Interviewer: The target is an archaeal DUF2203 domain-containing protein: MTRVYFSVQEANDLIKKIKPQVDKLFELNEQLHLLDNTKIEFDDDSTKSFLLEVELNKNFHEKNVELYTLLGDLIEQGCIVRDLDKMEINFYSKHDKKEILLCWKPSEEQILYWHYLGEDPEKKKSVKQLREEKIDALKKLV

The starting nanobody, numbered sequentially along its chain, is: QVQLVESGGGLVQAGGSLRLSCAASGSIFRYFITGWYRQAPGKQRELVAAIDPYGFINYADSVKGRFTLSRDNAKNTVYLQMNSLKPEDTAVYYCNVNFGGDYWGQGTQVTVSS

Folding the sequences together gives this model.
């Protein structure tokens, strides 16, 4: 599989298409946390307690299968999940002939941040800064 | 939710080799960017090597040609083979899932003596 590079606009177009898959992915992750947190050790030998545990384990495994299926589909479309719990998503791009990661969260309508590949994600930079710098440079020509 | 266990660190003489392992509690490594960072005393944590879901590997310039990152998806494990070790490679090495994210192992000490 070849690594795909997106412009900011191409990534913005893609997130509109994939948002329902991404929303479902993070919904599944939340449900898996809930199921994992309801792991209860029963003190009794009742058949009801055993059958409940079996059903919870079944649901947990079914949701895991669904989660990894979505992850695979998103990877094939060029969408890298950076952090399941923080809901952070990356796309490969280039800036000044260097590899960068475009950064997106599902709560955001568009790509807002980026950083160079290999940099600390906390050093992310705003896409708006590049647009504003370009506007300021054009104003100086008048 | 993700548990990472590093192993394979230790004391070695310059020019020697070590192999670090990082095992995960789930089948996560083929779906996420994973790799190794290191931190020497008084220095910032730095990337050593990372592998993405597509199988592409990025190495820090200081380790290229000496270190090899690999991934075994069946064992849910990533490996860092460290050859031609130098005293400046002395650091705590951390396994990380997702490039610079919050999922880190406890770290394993690598000490390279002259």
């Amino acid at each position: 599989m070849t690594r795909v590079y997106f412009s900011v606009q191409e990534a913005n177009d893609l997130i509109k298409k994939i948002k329902p898959q991404v929303d479902k992915l993070f919904e599944l992750n939340e449900q898996l946390h809930l199921l994992d947190n309801t792991k209860i050790e029963f003190d009794d030998d009742s058949t009801k307690s055993f059958l409940l545990e079996v059903e919870l384990n079944k649901n947990f495994h079914e949701k895991n299968v669904e989660l990894y299926t979505l992850l695979g589909d998103l990877i094939e479309q060029g969408c890298i999940v950076r952090d399941l719990d923080k809901m952070e998503i990356n796309f490969y791009s280039k800036h000044d002939k260097k590899e960068i990661l475009l950064c997106w969260k599902p709560s955001e309508e568009q790509i807002l941040y980026w950083h160079y590949l290999g940099e600390d994600p906390e050093k992310k930079k705003s896409v708006k800064q590049l647009r504003e710098e370009k506007i300021d440079a054009l104003k100086k020509l008048v | 939710q993700v548990q990472l266990v590093e192993s394979g660190g230790g004391l070695v003489q310059a020019g020697g080799s070590l192999r670090l392992s990082c095992a995960a509690s789930g089948s996560i490594f083929r779906y996420f960017i994973t790799g190794w960072y290191r931190q020497a005393p008084g220095k910032q944590r730095e990337l050593v090597a990372a592998i993405d879901p597509y199988g592409f590997i990025n190495y820090a310039d200081s380790v290229k040609g000496r270190f090899t990152l690999s991934r075994d998806n069946a064992k849910n494990t990533v490996y860092l083979q460290m050859n031609s070790l130098k005293p400046e490679d002395t650091a705590v090495y951390y396994c990380n899932v997702n490039f610079g994210g919050d999922y880190w192992g406890q770290g394993t000490q690598v000490t390279v003596s002259s």

Designer: The structures here are models, and every effect on binding is predicted rather than measured.

Interviewer: Does changing the binder's phenylalanine 32 to tyrosine and glycine 101 to alanine make it better or worse?

Designer: Neither; predicted binding stays comparable. In CDR1, Phe32 rests against the target's Val81 and Leu84, which the more polar tyrosine only brushes. Position 101, in CDR3, hardly reaches the target either way. The starting design remains the baseline.

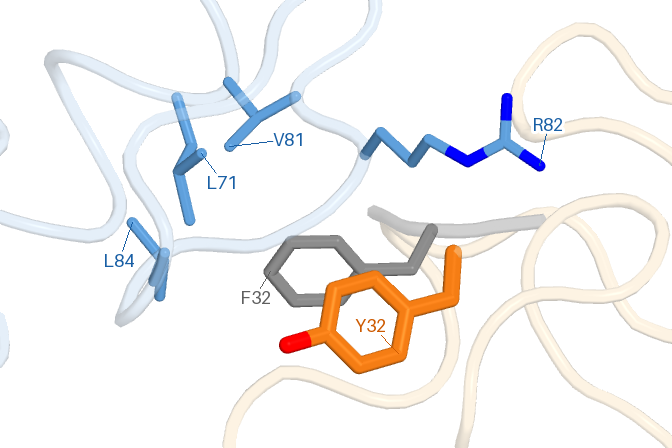
Phenylalanine 32 to tyrosine, with the old side chain gray, the new one orange, and target residues including Val81 and Leu84 blue. Here and below, any dashes link polar atoms that lie close in one sampled model; only those that persist from model to model count as bonds in the text.

Interviewer: Does binding survive tyrosine 31 to arginine and tyrosine 54 to alanine intact?

Designer: No, it is predicted to weaken sharply. Tyr31 in CDR1 covers the target's helical Tyr68, Leu71 and Ile75. Tyr54 in CDR2 contacts target Met1, Ile75, Ile80 and Tyr92 and hydrogen-bonds to the Ile75 backbone. The variant has no reliable pose, plausibly because this largely hydrophobic surface loses both rings. We keep the baseline.

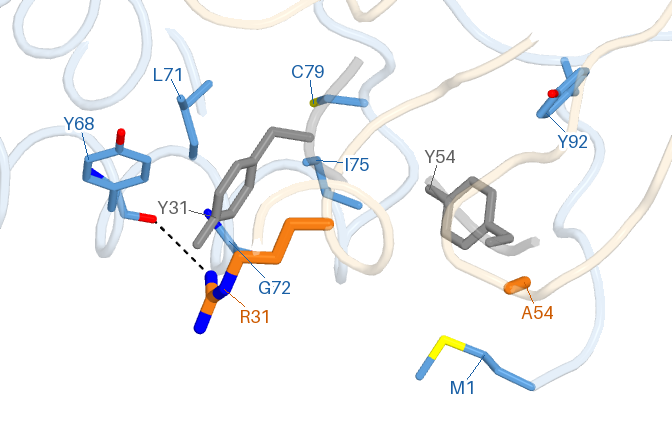
Tyrosine 31 to arginine and tyrosine 54 to alanine, beside target Tyr68, Ile75 and Tyr92.

Interviewer: Is the variant with isoleucine 33 to tyrosine and phenylalanine 99 to leucine stronger or weaker than the baseline?

Designer: Stronger in the prediction, and it becomes the baseline. Tyr33 in CDR1 keeps the contact with target Ile80 and adds Arg82, whose flat charged group can suit an aromatic neighbor. Leu99 in CDR3 retains a backbone hydrogen bond to that arginine but loses target Leu117. Either swap could supply the gain.

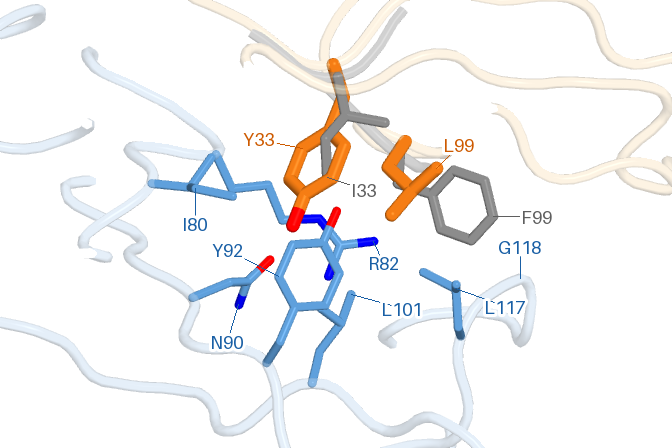
Isoleucine 33 to tyrosine and phenylalanine 99 to leucine, beside target Ile80, Arg82 and Leu117.

Interviewer: Are serine 27 to aspartate and tyrosine 54 to phenylalanine likely to reinforce the interaction?

Designer: No, they are expected to undermine it badly, so neither stays. Phe54 still meets target Ile75 and Ile80, but loses the hydrogen bond to the Ile75 backbone and the contact with Tyr92. Binder position 27 loses only a glancing touch on target Tyr68. I suspect the missing hydroxyl, though this round doesn't isolate it.

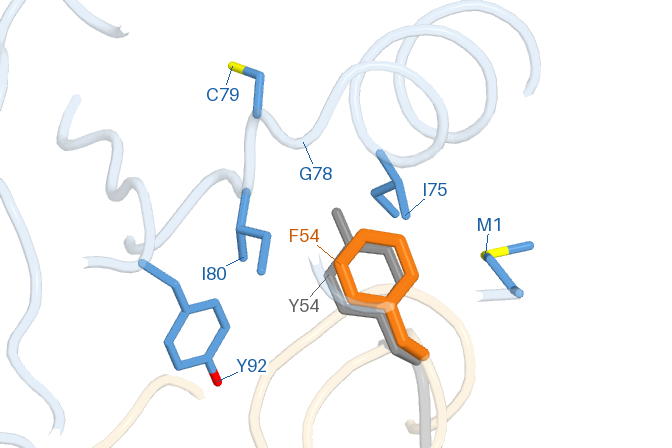
Tyrosine 54 to phenylalanine, beside target Ile75, Ile80 and Tyr92.

Interviewer: How do you assess serine 27 to arginine with tyrosine 103 to phenylalanine: better or worse?

Designer: A better binder, as modeled, and the new baseline. Arg27 in CDR1 only grazes target Tyr68 and Leu84, while Phe103 in CDR3 gives up a hydrogen bond to target Asp85. Those contacts don't explain the gain. Elsewhere, binder Phe32 picks up target Tyr68 and binder Asn98 settles against target Asp83, so the effect may be indirect.

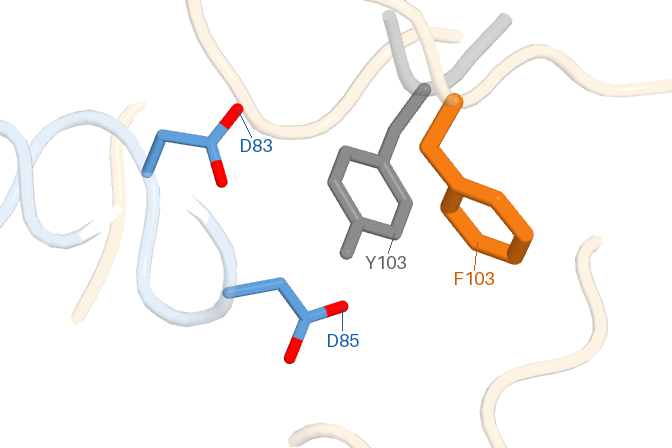
Tyrosine 103 to phenylalanine, beside target Asp83 and Asp85.

Interviewer: Does binding hold up after phenylalanine 32 to arginine and leucine 99 to valine?

Designer: No, computed binding falls steeply, and the baseline stands. Binder Phe32 lies against target Tyr68, Leu71 and Leu84, and binder Leu99 against target Arg82. The variant can't be placed with confidence. A charge may be unwelcome among those leucines, and valine may be too short for its site.

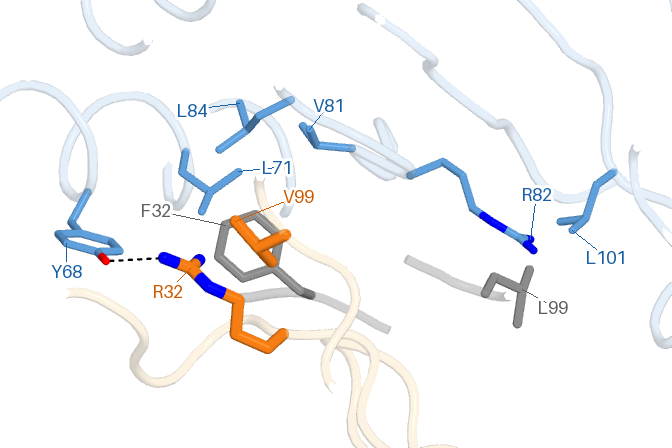
Phenylalanine 32 to arginine and leucine 99 to valine, beside target Leu71, Arg82 and Leu84.

Interviewer: Is the binder stronger or weaker with isoleucine 28 to leucine and tyrosine 31 to tryptophan?

Designer: Weaker, by prediction, so both are dropped. Trp31 covers the same target helix residues as tyrosine, so its bulk reaches nothing new. Leu28 still touches target Tyr68 and adds Leu84, but loses its backbone hydrogen bond to Tyr68. Binder Tyr33 also leaves target Arg82, suggesting that CDR1 fits less well.

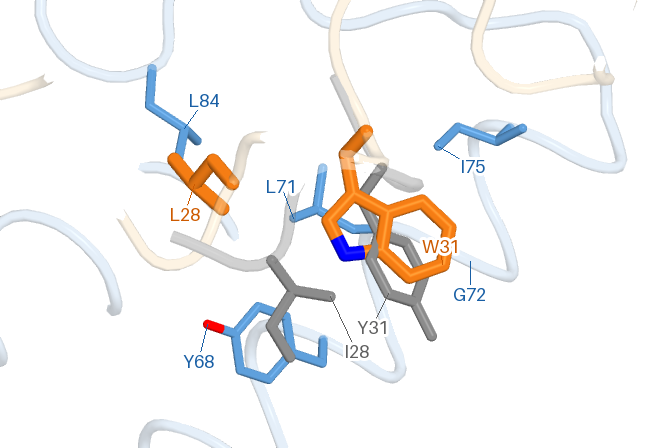
Isoleucine 28 to leucine and tyrosine 31 to tryptophan, beside target Tyr68, Leu71 and Ile75.

Interviewer: Would proline 53 to asparagine and asparagine 98 to aspartate reinforce the interaction?

Designer: No, the prediction has it greatly undermined, and neither is kept. Pro53 in CDR2 sits on target Ile75 and Ile80, while Asn98 in CDR3 hydrogen-bonds to target Asp83. With no dependable pose, I can only infer that asparagine suits the isoleucines poorly and that the new aspartate repels Asp83.

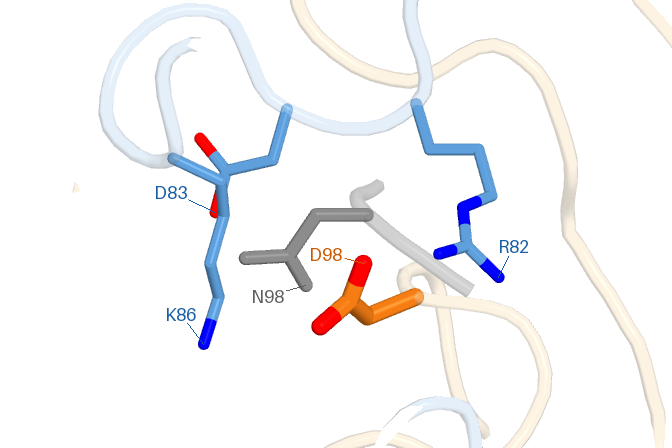
Asparagine 98 to aspartate, beside target Arg82, Asp83 and Lys86.

Interviewer: Do phenylalanine 32 to methionine and proline 53 to alanine give a better or worse binder?

Designer: A much worse one, as computed, leaving the baseline unchanged. Met32 makes no lasting contact where the ring met target Tyr68, Leu71 and Leu84. Ala53 keeps target Ile75 but loses Ile80. Both swaps trade a ring for something more flexible, so shape may matter as well as hydrophobicity.

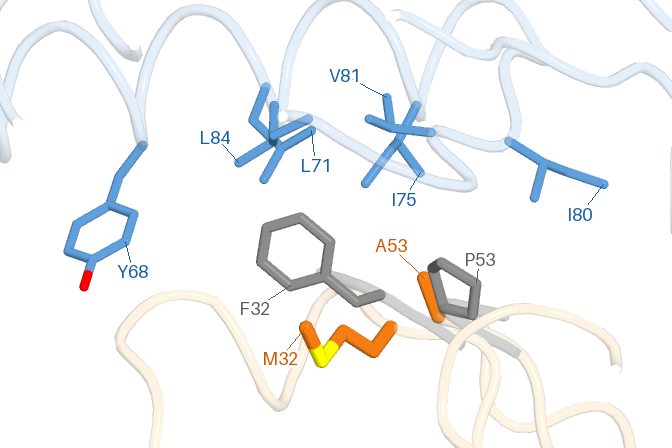
Phenylalanine 32 to methionine and proline 53 to alanine, beside target Leu71, Ile75, Ile80 and Leu84.

Interviewer: Does binding survive arginine 27 to serine and tyrosine 33 to isoleucine intact?

Designer: No, it is expected to weaken, so Arg27 and Tyr33 stay. Both swaps restore starting residues. Ile33 reaches target Ile80 but not Arg82, and Ser27 has no steady partner. Binder Ile28 also loses its hold on target Tyr68. That fits Tyr33 supplying reach and Arg27 perhaps helping position the loop.

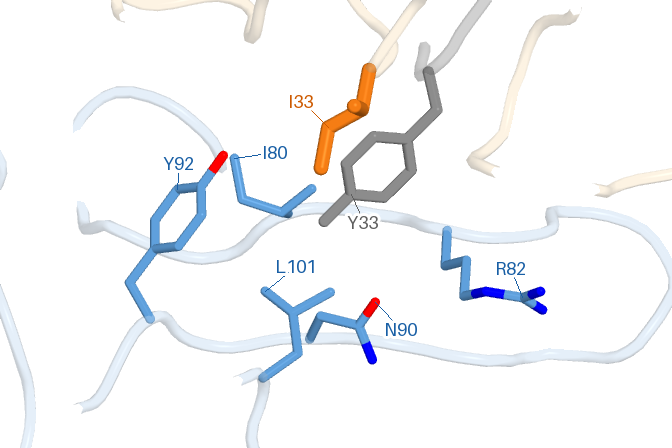
Tyrosine 33 to isoleucine, beside target Ile80 and Arg82.

Interviewer: With phenylalanine 32 to asparagine and tyrosine 54 to methionine, is binding stronger or weaker?

Designer: Far weaker in the model, and we keep the baseline. The small, polar Asn32 finds no stable contact. Met54 retains only target Ile75, without the hydrogen bond, and the binder shifts position. A flexible chain probably can't replace a broad ring tipped with a hydroxyl.

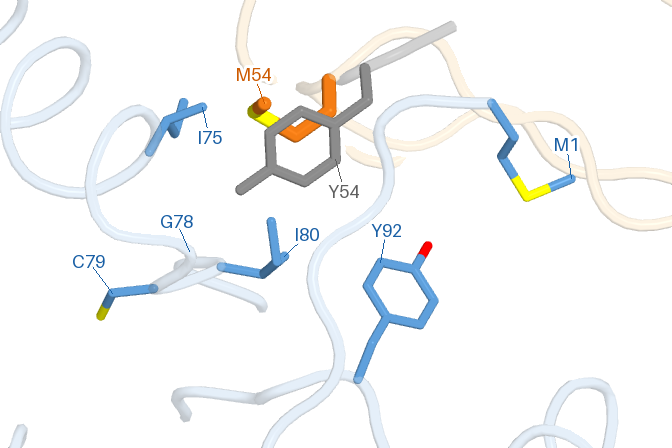
Tyrosine 54 to methionine, beside target Met1, Ile75, Ile80 and Tyr92.

Interviewer: Is the interaction likely to be reinforced by phenylalanine 56 to glutamine and leucine 99 to phenylalanine?

Designer: Yes, it is predicted to be reinforced, making this the baseline. Leu99 leaned only on target Arg82; the restored Phe99 also meets target Ile80, Asn90, Tyr92, Leu101 and Leu117, and its backbone hydrogen-bonds to Arg82. Gln56 in CDR2 keeps target Arg3 but loses Thr2, and binder Phe32 loses its packing. The ring filling that site on the target's strands probably helps, though glutamine may contribute.

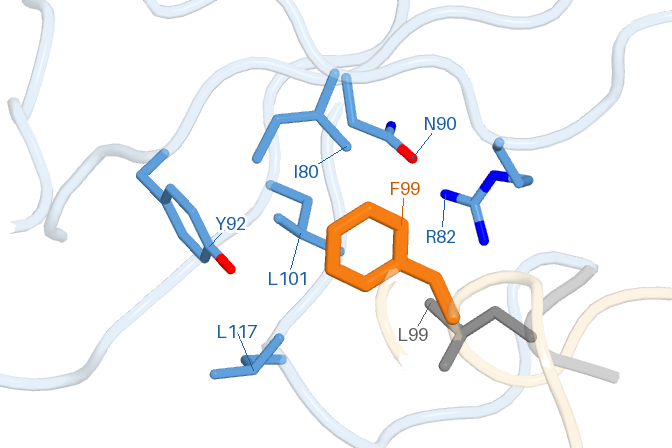
Leucine 99 to phenylalanine, beside target Ile80, Arg82, Tyr92 and Leu101.

Interviewer: Can you assess whether glycine 26 to arginine and proline 53 to alanine make it better or worse?

Designer: Much worse, by prediction, so neither carries forward. Binder Gly26 only skims target Tyr68, whereas binder Pro53 fits against target Ile75 and Ile80. No trustworthy pose emerges. Alanine at 53 again accompanies a large loss, which points toward the proline, although replacing glycine could also strain CDR1.

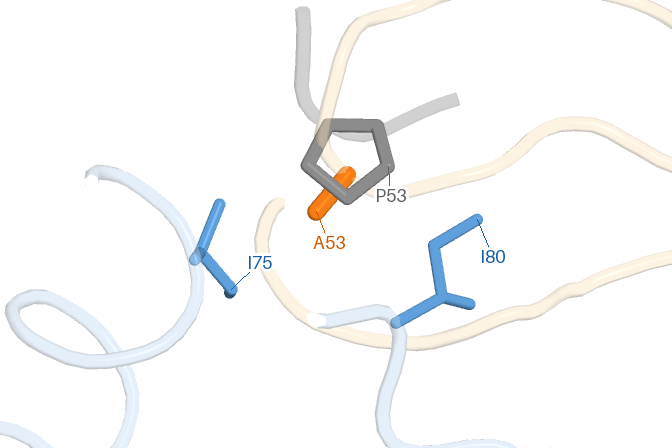
Proline 53 to alanine, beside target Ile75 and Ile80.

Interviewer: Does binding withstand tyrosine 31 to glutamine and tyrosine 54 to leucine?

Designer: No, modeled binding drops heavily, and the baseline holds. Binder Tyr31 lies along the target helix, while binder Tyr54 spans the target's first three residues, Ile75, Ile80 and Tyr92. The variant's placement is uncertain. Presumably glutamine offers too little nonpolar surface, and leucine misses the ring's reach and the hydroxyl's hydrogen bond.

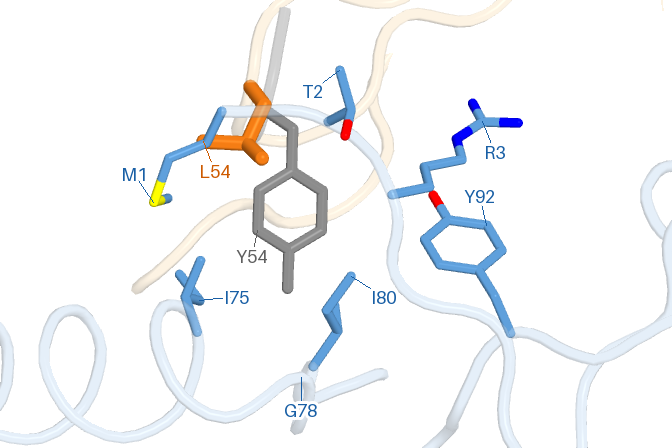
Tyrosine 54 to leucine, overlaid on the earlier pose beside target Met1, Ile75 and Tyr92.

Interviewer: Is the variant with tyrosine 33 to glycine and glycine 100 to asparagine stronger or weaker?

Designer: Predicted to be far weaker, so it is set aside. Gly33 loses the tyrosine's contact with target Leu117, and Asn100 merely brushes target Arg82 and Asp83. Binder Phe99 also loses target Asn90 and Tyr92. Tyr33 may brace that ring, or Gly100 may allow the bend that seats it.

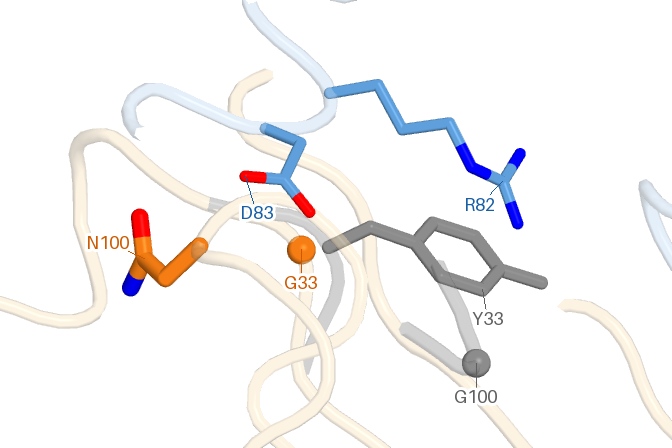
Tyrosine 33 to glycine and glycine 100 to asparagine, with the old binder overlaid on the new pose beside target Arg82 and Asp83.

Interviewer: Are arginine 27 to serine and tyrosine 54 to arginine likely to reinforce binding?

Designer: No, they are expected to undermine it severely, and neither stays. Binder Arg27 has only light contacts, whereas Tyr54 is extensively packed. There is no convincing pose, but arginine at 54 would bring positive charge near the target's Arg3 and its isoleucines, a plausible mismatch.

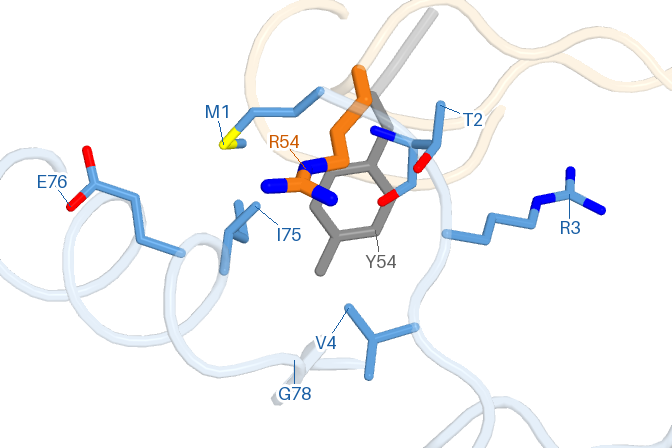
Tyrosine 54 to arginine, overlaid on the earlier pose beside target Arg3, Ile75 and Glu76.

Interviewer: Do aspartate 52 to asparagine and tyrosine 54 to phenylalanine make a better or worse binder?

Designer: A far worse one in the prediction, so the baseline remains. Asp52 in CDR2 forms a salt bridge with target Arg3 and a hydrogen bond with target Tyr92. These swaps preserve shape but remove the charge and the hydroxyl that bonds to target Ile75. No reliable pose results, suggesting that shape alone is insufficient here.

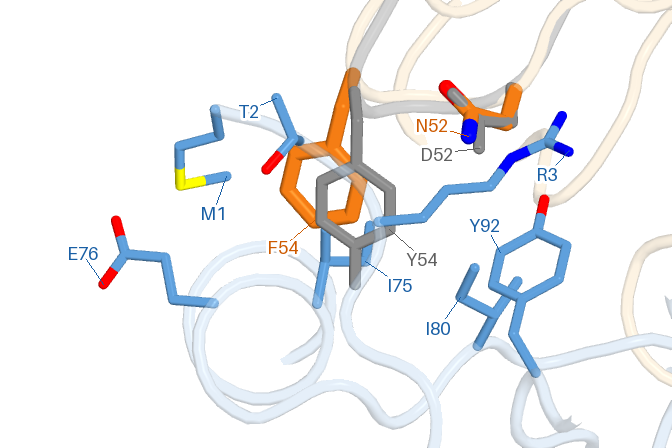
Aspartate 52 to asparagine and tyrosine 54 to phenylalanine, overlaid on the earlier pose beside target Arg3, Ile75 and Tyr92.

Interviewer: Which design comes out best overall?

Designer: The one carrying serine 27 to arginine, isoleucine 33 to tyrosine, phenylalanine 56 to glutamine and tyrosine 103 to phenylalanine. It is predicted to bind far better than the start, with a confidently modeled interface: QVQLVESGGGLVQAGGSLRLSCAASGRIFRYFYTGWYRQAPGKQRELVAAIDPYGQINYADSVKGRFTLSRDNAKNTVYLQMNSLKPEDTAVYYCNVNFGGDFWGQGTQVTVSS

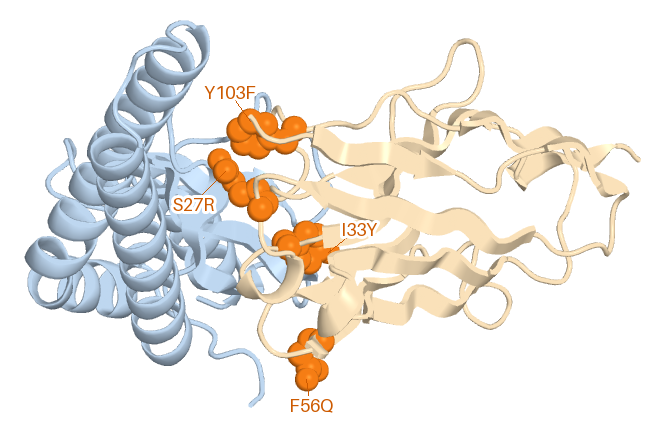
The final complex, with the target pale blue, the binder pale orange, and side chains that differ from the start as orange spheres.

Interviewer: What does this target want from a binder?

Designer: The swaps come in pairs, so individual roles are inferred. The predictions favor binder Tyr31 on the target helix from Tyr68 to Ile75, with binder Ile28 alongside. In CDR2, they favor a negative Asp52 facing target Arg3, a rigid Pro53 on target Ile75 and Ile80, and Tyr54 with both ring and hydroxyl. On the target's strands around Arg82, they favor an aromatic binder Phe99, accompanied by Tyr33.

Binder positions 27, 56 and 103 accept some change. The models argue against replacing Tyr31, Pro53 or Tyr54, neutralizing Asp52, putting a nonaromatic residue at 32, or placing an acid at 98 beside the target's Asp83.